A binder for the thiamine biosynthesis protein ThiS, from Bacillota, faces an awkward chemical problem. The site combines strands bearing greasy and aromatic side chains, charged groups along the edges, and a tail with exposed backbone. Covering the nonpolar parts means also accommodating polar atoms that would otherwise bond to water.

The target sequence: MKEVNIKLCIPFKSEYTNKNIKFEVESSEEFEKKLIEFFFHNNLKEMIDSKTGFIKNIFAYVCNEKVYHNIKEIKLNNKNDLTIFAYILGG

The starting design, a 90-residue minibinder: QPEVADIHAFELLSPEAQREFRAFLDDVRQNPPTPEAVARMRRLIRDDLARRYGISESVADILTVEMLKSSIGRRRFEAALENNFGIALQ

Structure prediction before any mutation:
Amino acid sequence: MKEVNIKLCIPFKSEYTNKNIKFEVESSEEFEKKLIEFFFHNNLKEMIDSKTGFIKNIFAYVCNEKVYHNIKEIKLNNKNDLTIFAYILGG
Amino acid sequence: QPEVADIHAFELLSPEAQREFRAFLDDVRQNPPTPEAVARMRRLIRDDLARRYGISESVADILTVEMLKSSIGRRRFEAALENNFGIALQ
């Protein structure tokens, strides 16, 4: 099992802002599925692209101080500190 | 246009940091930023993010660099199109 501790750096009010969210998963594929399910069921549907059902392509992920732009590319260790950073280049 | 709003990088920042960042990006569209202006903005945004979200300065700085690269790059690309080809991307 791999431990993933998650902080959400998001601009809208959520009961999970500034809180540490913890998952235990066996793989990155399992992690992605659980994270999508978590967002969907915990009033964080804004994180999900309604057309694809995947996490919107507007996030950067800092996992163990390495930057990723696609959740599928994240290499998980046994313990992981992940910050999900939401941004869009504004007009 | 009413639609599902995408998350905007400015909305992550305090109102004061947002104003500073908007002014900085307006200048960047007109002229390439100086290294000093970039360093000042990097520190301001990093400190703001660390404070607002309770993340380490190291993680905040990583996120700040990503935000600045994206925002500066977009403005300079648009400016280059206008200067070299007379194309406005509005």

All structures here are computed, and each outcome is a predicted shift in binding rather than a measurement. Every trial alters the parent sequence, the best design up to that point, and is compared with it.

## Trial 1: Positions 11, 53 and 66

What does E11Q+Y53F+E66Y do? The binder's Glu11 rests on target Pro11, and Tyr53 on target Cys9 and Thr17. Glu66 touches target Val67 and hydrogen-bonds to His69.

Result: Predicted binding is about the same, so the parent stays. Tyr66 keeps the hydrogen bond and reaches target Phe85 and Tyr87, but Phe53 loses Thr17, and binder Ala9 loses its backbone bond to target Ile88. Gains and losses may cancel.

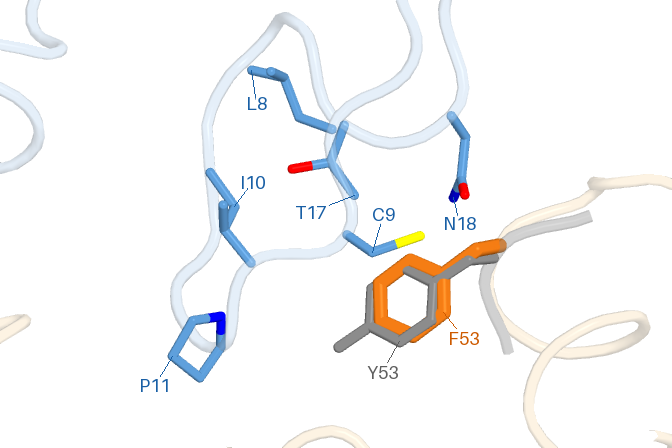
Y53F near target Cys9 and Thr17, with the old side chain gray, the new one orange and target residues blue. Throughout, dashed lines are the polar contacts of just the one model drawn; the description keeps to bonds found in a majority of the models.

## Trial 2: Positions 3, 10 and 71

How does E3Y+F10E+S71G fare? Binder Glu3 and Phe10 have no lasting target contact, and Ser71 only grazes target Leu89.

Result: A large predicted gain makes this the parent sequence. Glu10 lies against target Leu89 and hydrogen-bonds to the Gly90 backbone, while Tyr3 and Gly71 add no contact. Elsewhere, binder Asp6 gains a salt bridge to target Lys56, and binder Phe21 meets target Leu89. Securing the target's tail may help, though no change is tested alone.

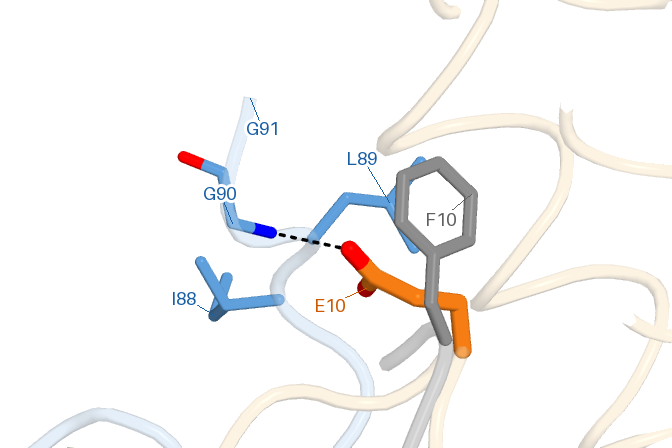
F10E beside target Leu89 and Gly90.

## Trial 3: Positions 7 and 8

What happens with I7L+H8F? In the binder's N-terminal loop, Ile7 nestles among target Pro11, Phe12, Glu46, Ile58 and Phe59, while His8 touches target Gly90.

Result: The variant is predicted to bind far worse, with no reliable placement on the target. Leucine's different branching may fit the hollow poorly, or the new ring may disturb the loop.

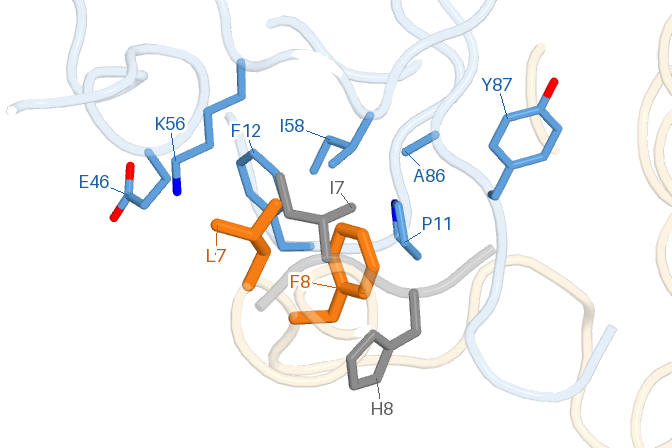
I7L+H8F with target Pro11, Phe12, Glu46 and Ile58.

## Trial 4: Positions 62 and 63

Where does I62L+L63V lead? On binder helix 3, Ile62 touches target Val62 and Glu65, and Leu63 touches target Cys9, Val62, Thr83 and Phe85.

Result: Predicted binding is stronger, and both changes join the parent sequence. Leu62 extends to target Val67, while Val63 keeps only Phe85. Binder Val59 regains target Val62, and Met67 meets target Tyr87. The smaller side chain at 63 may let the helix settle better against the strands.

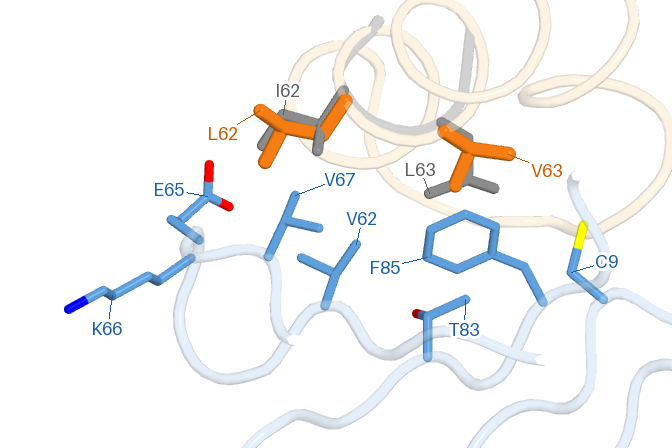
I62L+L63V against target Val62, Glu65, Val67 and Phe85.

## Trial 5: Positions 5, 9 and 11

What follows from A5I+A9D+E11D? Binder Ala5 touches target Ile58 and Ile88, and Glu11 skims target Pro11. Ala9 lies along target Ala86, Tyr87 and Ile88, bonding backbone to backbone with Ile88.

Result: The predicted loss is large. The binder shifts, Ile5 merely brushes the target's tail, and Asp9 holds no contact. Bulk and charge probably suit these snug alanine sites poorly.

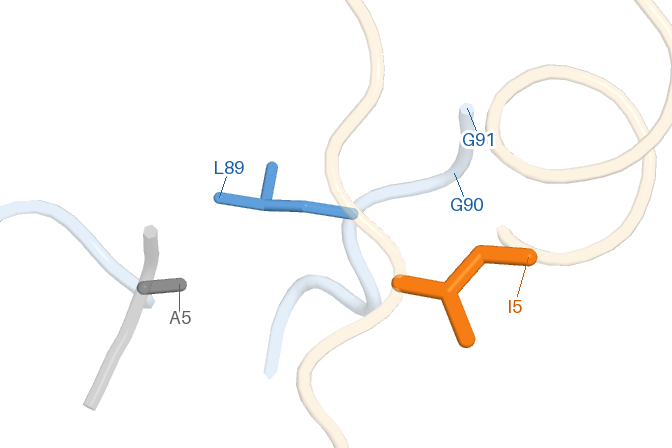
A5I near target Leu89 and Gly90, with the old binder overlaid on the new pose.

## Trial 6: Positions 21, 59 and 63

What about F21P+V59P+V63N? Phe21, on binder helix 1, touches target Leu89. On helix 3, Val59 meets target Val62 and Thr83, and Val63 meets target Phe85.

Result: This design is far inferior by the score and has no trustworthy pose. Proline lacks the amide hydrogen that helices use, and asparagine puts a polar group against an aromatic ring, so fold and interface may both suffer.

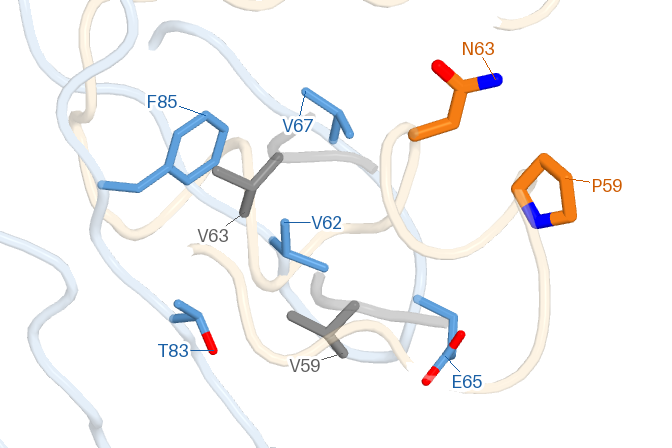
V59P+V63N overlaid on the parent's pose, near target Val62, Thr83 and Phe85.

## Trial 7: Positions 21 and 63

How does F21N+V63L compare? Binder Phe21 leans on target Leu89, and Val63 on target Phe85.

Result: Predicted binding is much weaker, and the model cannot place the binder with confidence. Earlier designs docked with Leu63, so suspicion falls more on the loss of Phe21's nonpolar ring.

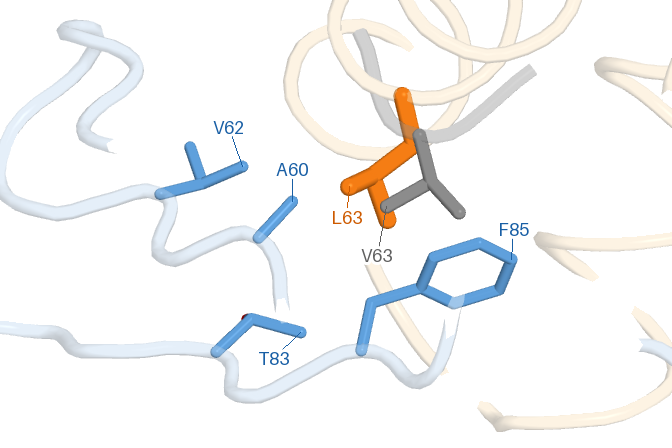
V63L near target Val62, Thr83 and Phe85.

## Trial 8: Positions 6, 10 and 62

What comes of D6E+E10H+L62E? Binder Asp6 pairs with target Lys56, Glu10 holds target Leu89 and Gly90, and Leu62 covers target Val62, Glu65 and Val67.

Result: A large predicted loss, with no dependable pose. Glutamate at 62 may repel target Glu65, although the two loop changes could also contribute.

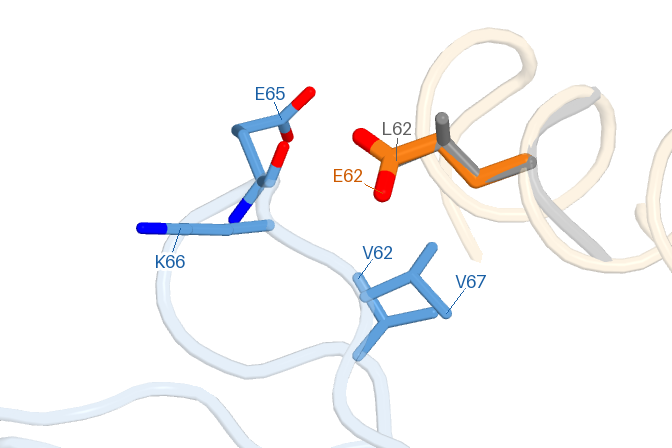
L62E overlaid on the parent's pose, beside target Val62, Glu65 and Val67.

## Trial 9: Positions 3 and 66

What is the effect of Y3P+E66D? Binder Tyr3 now grazes target Ile58. Glu66 stretches across target Val67, Phe85 and Tyr87 and hydrogen-bonds to His69.

Result: The design is predicted to bind much worse. Pro3 makes no lasting contact, and Asp66 bonds to target His69 and Tyr87 but loses Phe85. The pose shifts and the Asp6 salt bridge breaks, perhaps because the shorter acid must draw the helix over to reach its partners.

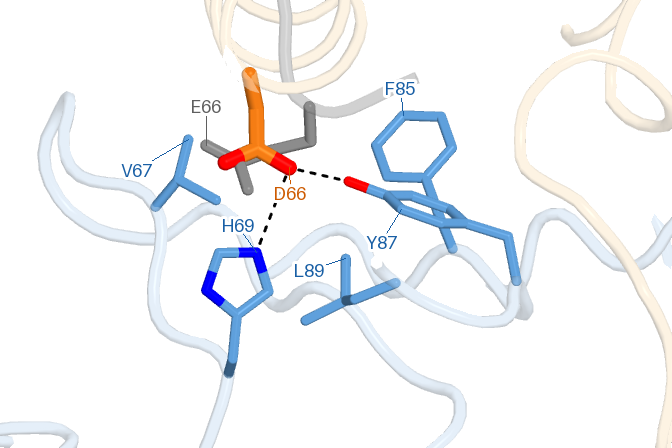
E66D among target Val67, His69, Phe85 and Tyr87.

## Trial 10: Positions 9 and 49

How does A9Y+L49V perform? Binder Ala9 sits backbone to backbone with target Ile88, while Leu49, on helix 2, brushes target Cys9.

Result: Predicted binding is weaker. Val49 has no steady partner, and Tyr9 touches only target Leu89, giving up the backbone bond. The ring probably does not fit where the methyl group did.

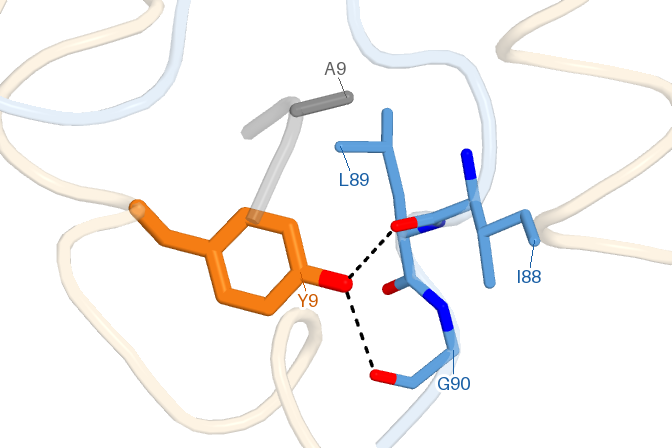
A9Y by target Ile88 and Leu89, with the old binder overlaid on the new pose.

## Trial 11: Positions 10 and 66

What does E10Q+E66D bring? Binder Glu10 bonds to the backbone of target Gly90, and Glu66 to target His69 while lying over Phe85 and Tyr87.

Result: The variant is far inferior by the score. Gln10 bonds to target Gly91 instead, and Asp66 again loses Phe85 as the binder moves. The repeat suggests that aspartate is too short here.

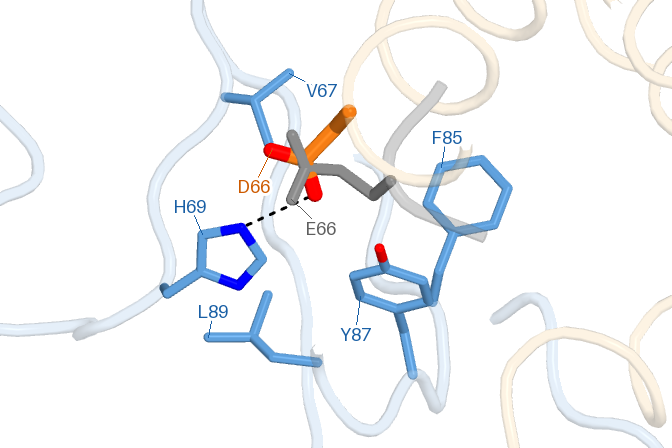
E66D with target His69, Phe85 and Tyr87.

## Trial 12: Positions 8, 9 and 22

What happens under H8F+A9V+R22E? Binder His8 touches target Gly90, Ala9 bonds to target Ile88, and Arg22 has no regular target contact.

Result: It is predicted to bind worse. Phe8 turns to target Pro11, Phe12 and Ile58, while binder Ile7 loses Ile58. Val9 reaches only target Leu89, and Glu22 stays clear. The new ring may compete with Ile7 for its hollow.

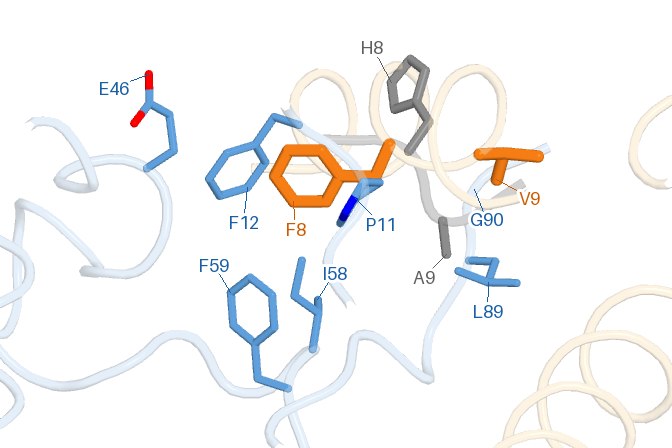
H8F+A9V near target Pro11, Phe12, Ile58 and Leu89, with the old binder overlaid on the new pose.

## Trial 13: Positions 10 and 62

Where does E10M+L62R leave things? Binder Glu10 engages target Leu89 and Gly90, and Leu62 spans target Val62, Glu65 and Val67.

Result: The score is essentially level, and the parent remains. Met10 loses the hydrogen bond. Arg62 keeps leucine's contacts and adds a salt bridge and a hydrogen bond to target Glu65, possibly offsetting that loss.

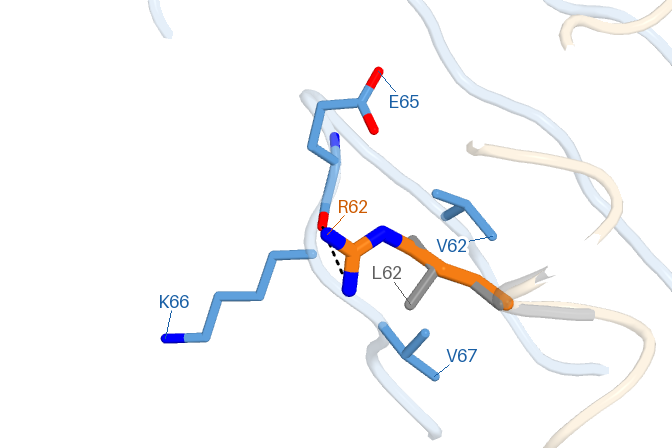
L62R beside target Val62, Glu65 and Val67.

## Trial 14: Positions 8, 12 and 49

How does H8F+L12F+L49W turn out? Binder His8 meets target Gly90, Leu12 rests on target Cys9, Ile10 and Pro11, and Leu49 skims that same Cys9.

Result: A large predicted loss, and the binding mode is uncertain. These larger rings may crowd the interface, especially around target Cys9.

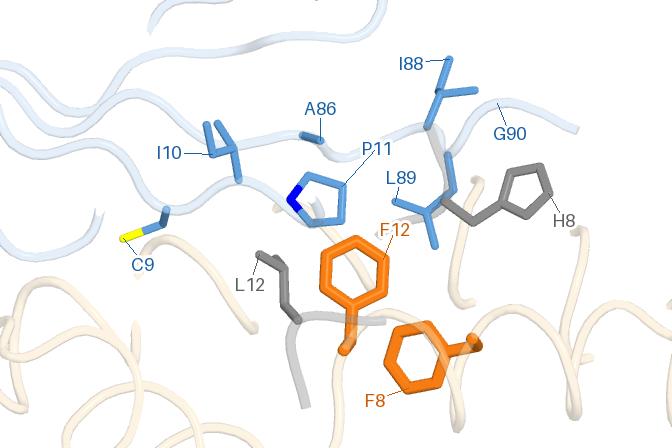
H8F+L12F near target Cys9, Ile10, Pro11 and Gly90.

## Trial 15: Positions 7, 21 and 66

What does I7F+F21Y+E66R do? Binder Ile7 occupies the hollow by target Phe12 and Phe59, Phe21 touches target Leu89, and Glu66 bonds to target His69.

Result: Predicted binding is far weaker. Phe7 loses target Phe12, Glu46 and Phe59, Tyr21 leaves the target, and Arg66 makes no bond to His69. The hollow may be too tight for a ring, and the histidine may prefer a hydrogen-bond acceptor.

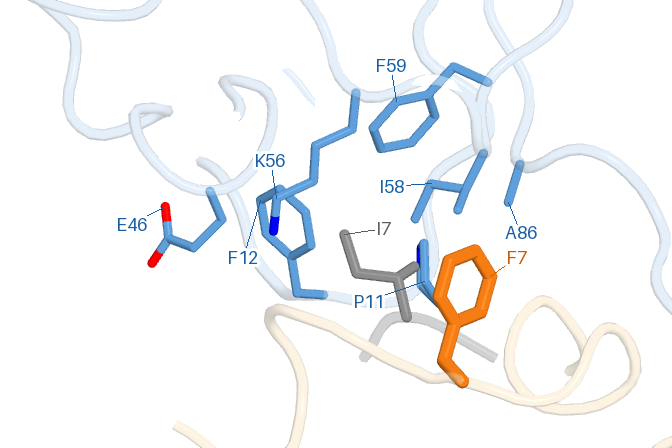
I7F among target Pro11, Phe12, Ile58 and Phe59.

## Trial 16: Positions 10 and 63

And E10K+V63I? Binder Glu10 accepts a hydrogen bond from the target's Gly90 backbone, and Val63 sits against target Phe85.

Result: The design is predicted to bind far worse. Lys10 finds no partner, Ile63 still touches only Phe85, and binder Ile7 loses target Pro11 and Phe12. Lysine cannot accept that hydrogen bond, but neither does Met10, so positive charge or extra bulk at 63 may matter too.

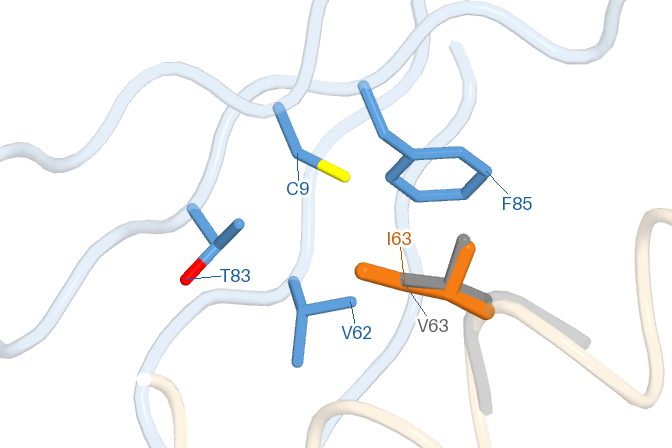
V63I near target Val62 and Phe85.

## Trial 17: Positions 12, 52 and 53

What follows L12I+R52K+Y53R? Binder Leu12 covers target Cys9, Ile10 and Pro11. On helix 2, Arg52 brushes target Asn18, and Tyr53 touches target Cys9.

Result: The predicted loss is large. Each replacement keeps its partners, so local contacts do not explain it. Farther away, binder Ile7 loses target Glu46 and Phe59.

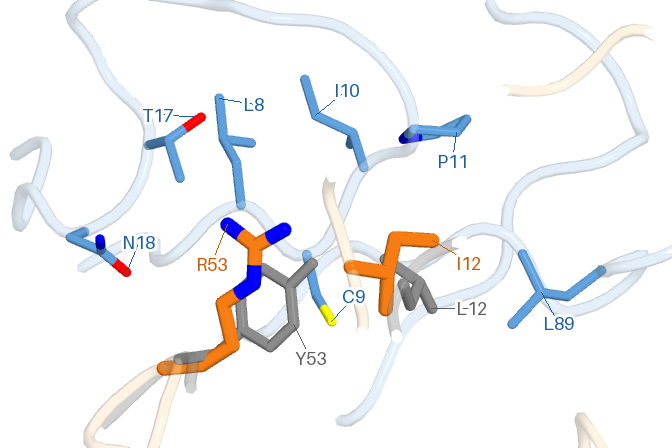
L12I+Y53R near target Cys9, Ile10 and Pro11.

## Trial 18: Positions 9, 12 and 49

How does A9Y+L12F+L49Y fare? Binder Ala9 bonds to target Ile88, Leu12 lies over target Cys9, Ile10 and Pro11, and Leu49 grazes that Cys9.

Result: It is much inferior by the score. The pose shifts, Tyr9 loses the backbone bond, and Phe12 gives up target Cys9 and Ile10, while Tyr49 settles on Cys9. Crowding is again a plausible cause.

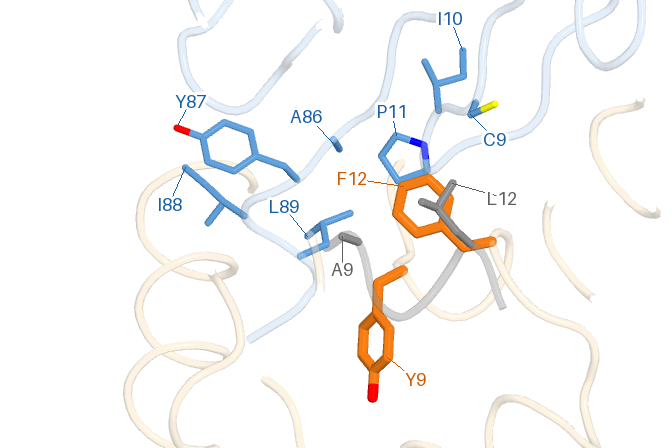
A9Y+L12F with target Cys9, Pro11, Ile88 and Leu89.

## Trial 19: Positions 9 and 63

What comes of A9I+V63L? Binder Ala9 fits against target Ala86, Tyr87 and Ile88, and Val63 against target Phe85.

Result: Predicted binding is much weaker. Leu63 adds target Val62, but Ile9 keeps only target Tyr87, and binder Glu10 releases the target's tail. Like every replacement tried at 9, isoleucine loses the backbone bond, probably for lack of room.

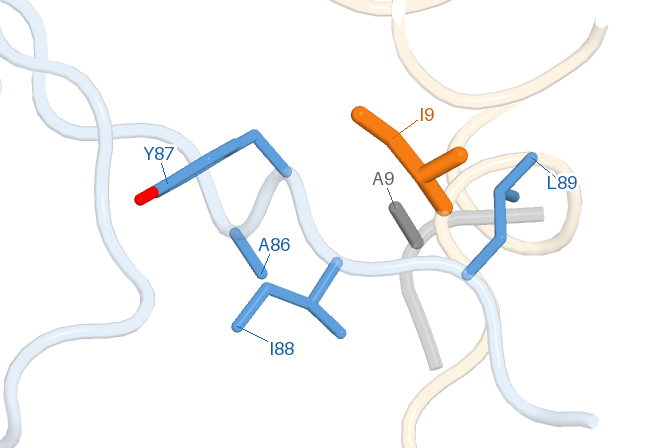
A9I beside target Ala86, Tyr87 and Ile88.

## What this target wants

The best design comes from trial 4. It carries E3Y+F10E+S71G+I62L+L63V and is predicted to bind far better than the start, with a confidently modelled interface.

Its sequence: QPYVADIHAEELLSPEAQREFRAFLDDVRQNPPTPEAVARMRRLIRDDLARRYGISESVADLVTVEMLKSGIGRRRFEAALENNFGIALQ

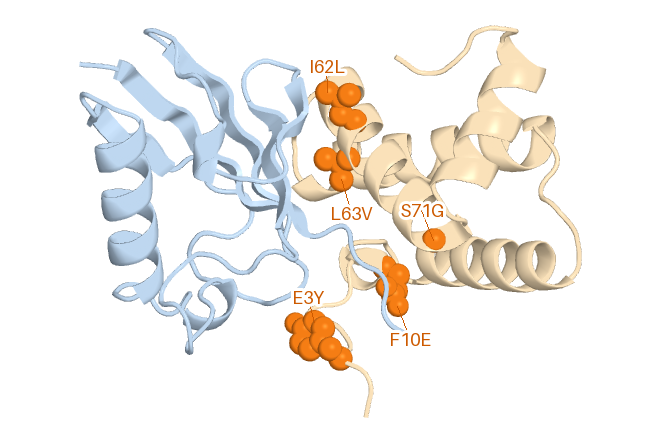
The final complex, with the target pale blue, the binder pale orange and side chains that differ from the start as orange spheres.

Changes always came in groups, so preferences at single positions are inferences. In the binder's N-terminal loop, the predictions favor isoleucine at 7 for the hollow by target Phe12 and Phe59, and little alanine at 9 for backbone pairing with target Ile88. Around them, Asp6 pairs with target Lys56, Glu10 holds the tail, and Leu12 covers target Cys9 through Pro11. From helix 1, Phe21 supplies a nonpolar ring for target Leu89.

On helix 3, they favor compact valines at 59 and 63, and leucine, or perhaps arginine, at 62. Position 66 appears to need enough reach to cover target Phe85 while hydrogen-bonding to His69, as glutamate and tyrosine do.

The predictions argue against enlarging Ala9, crowding the loop with aromatic rings, placing an acid opposite target Glu65, shortening Glu66, and putting proline in the helices.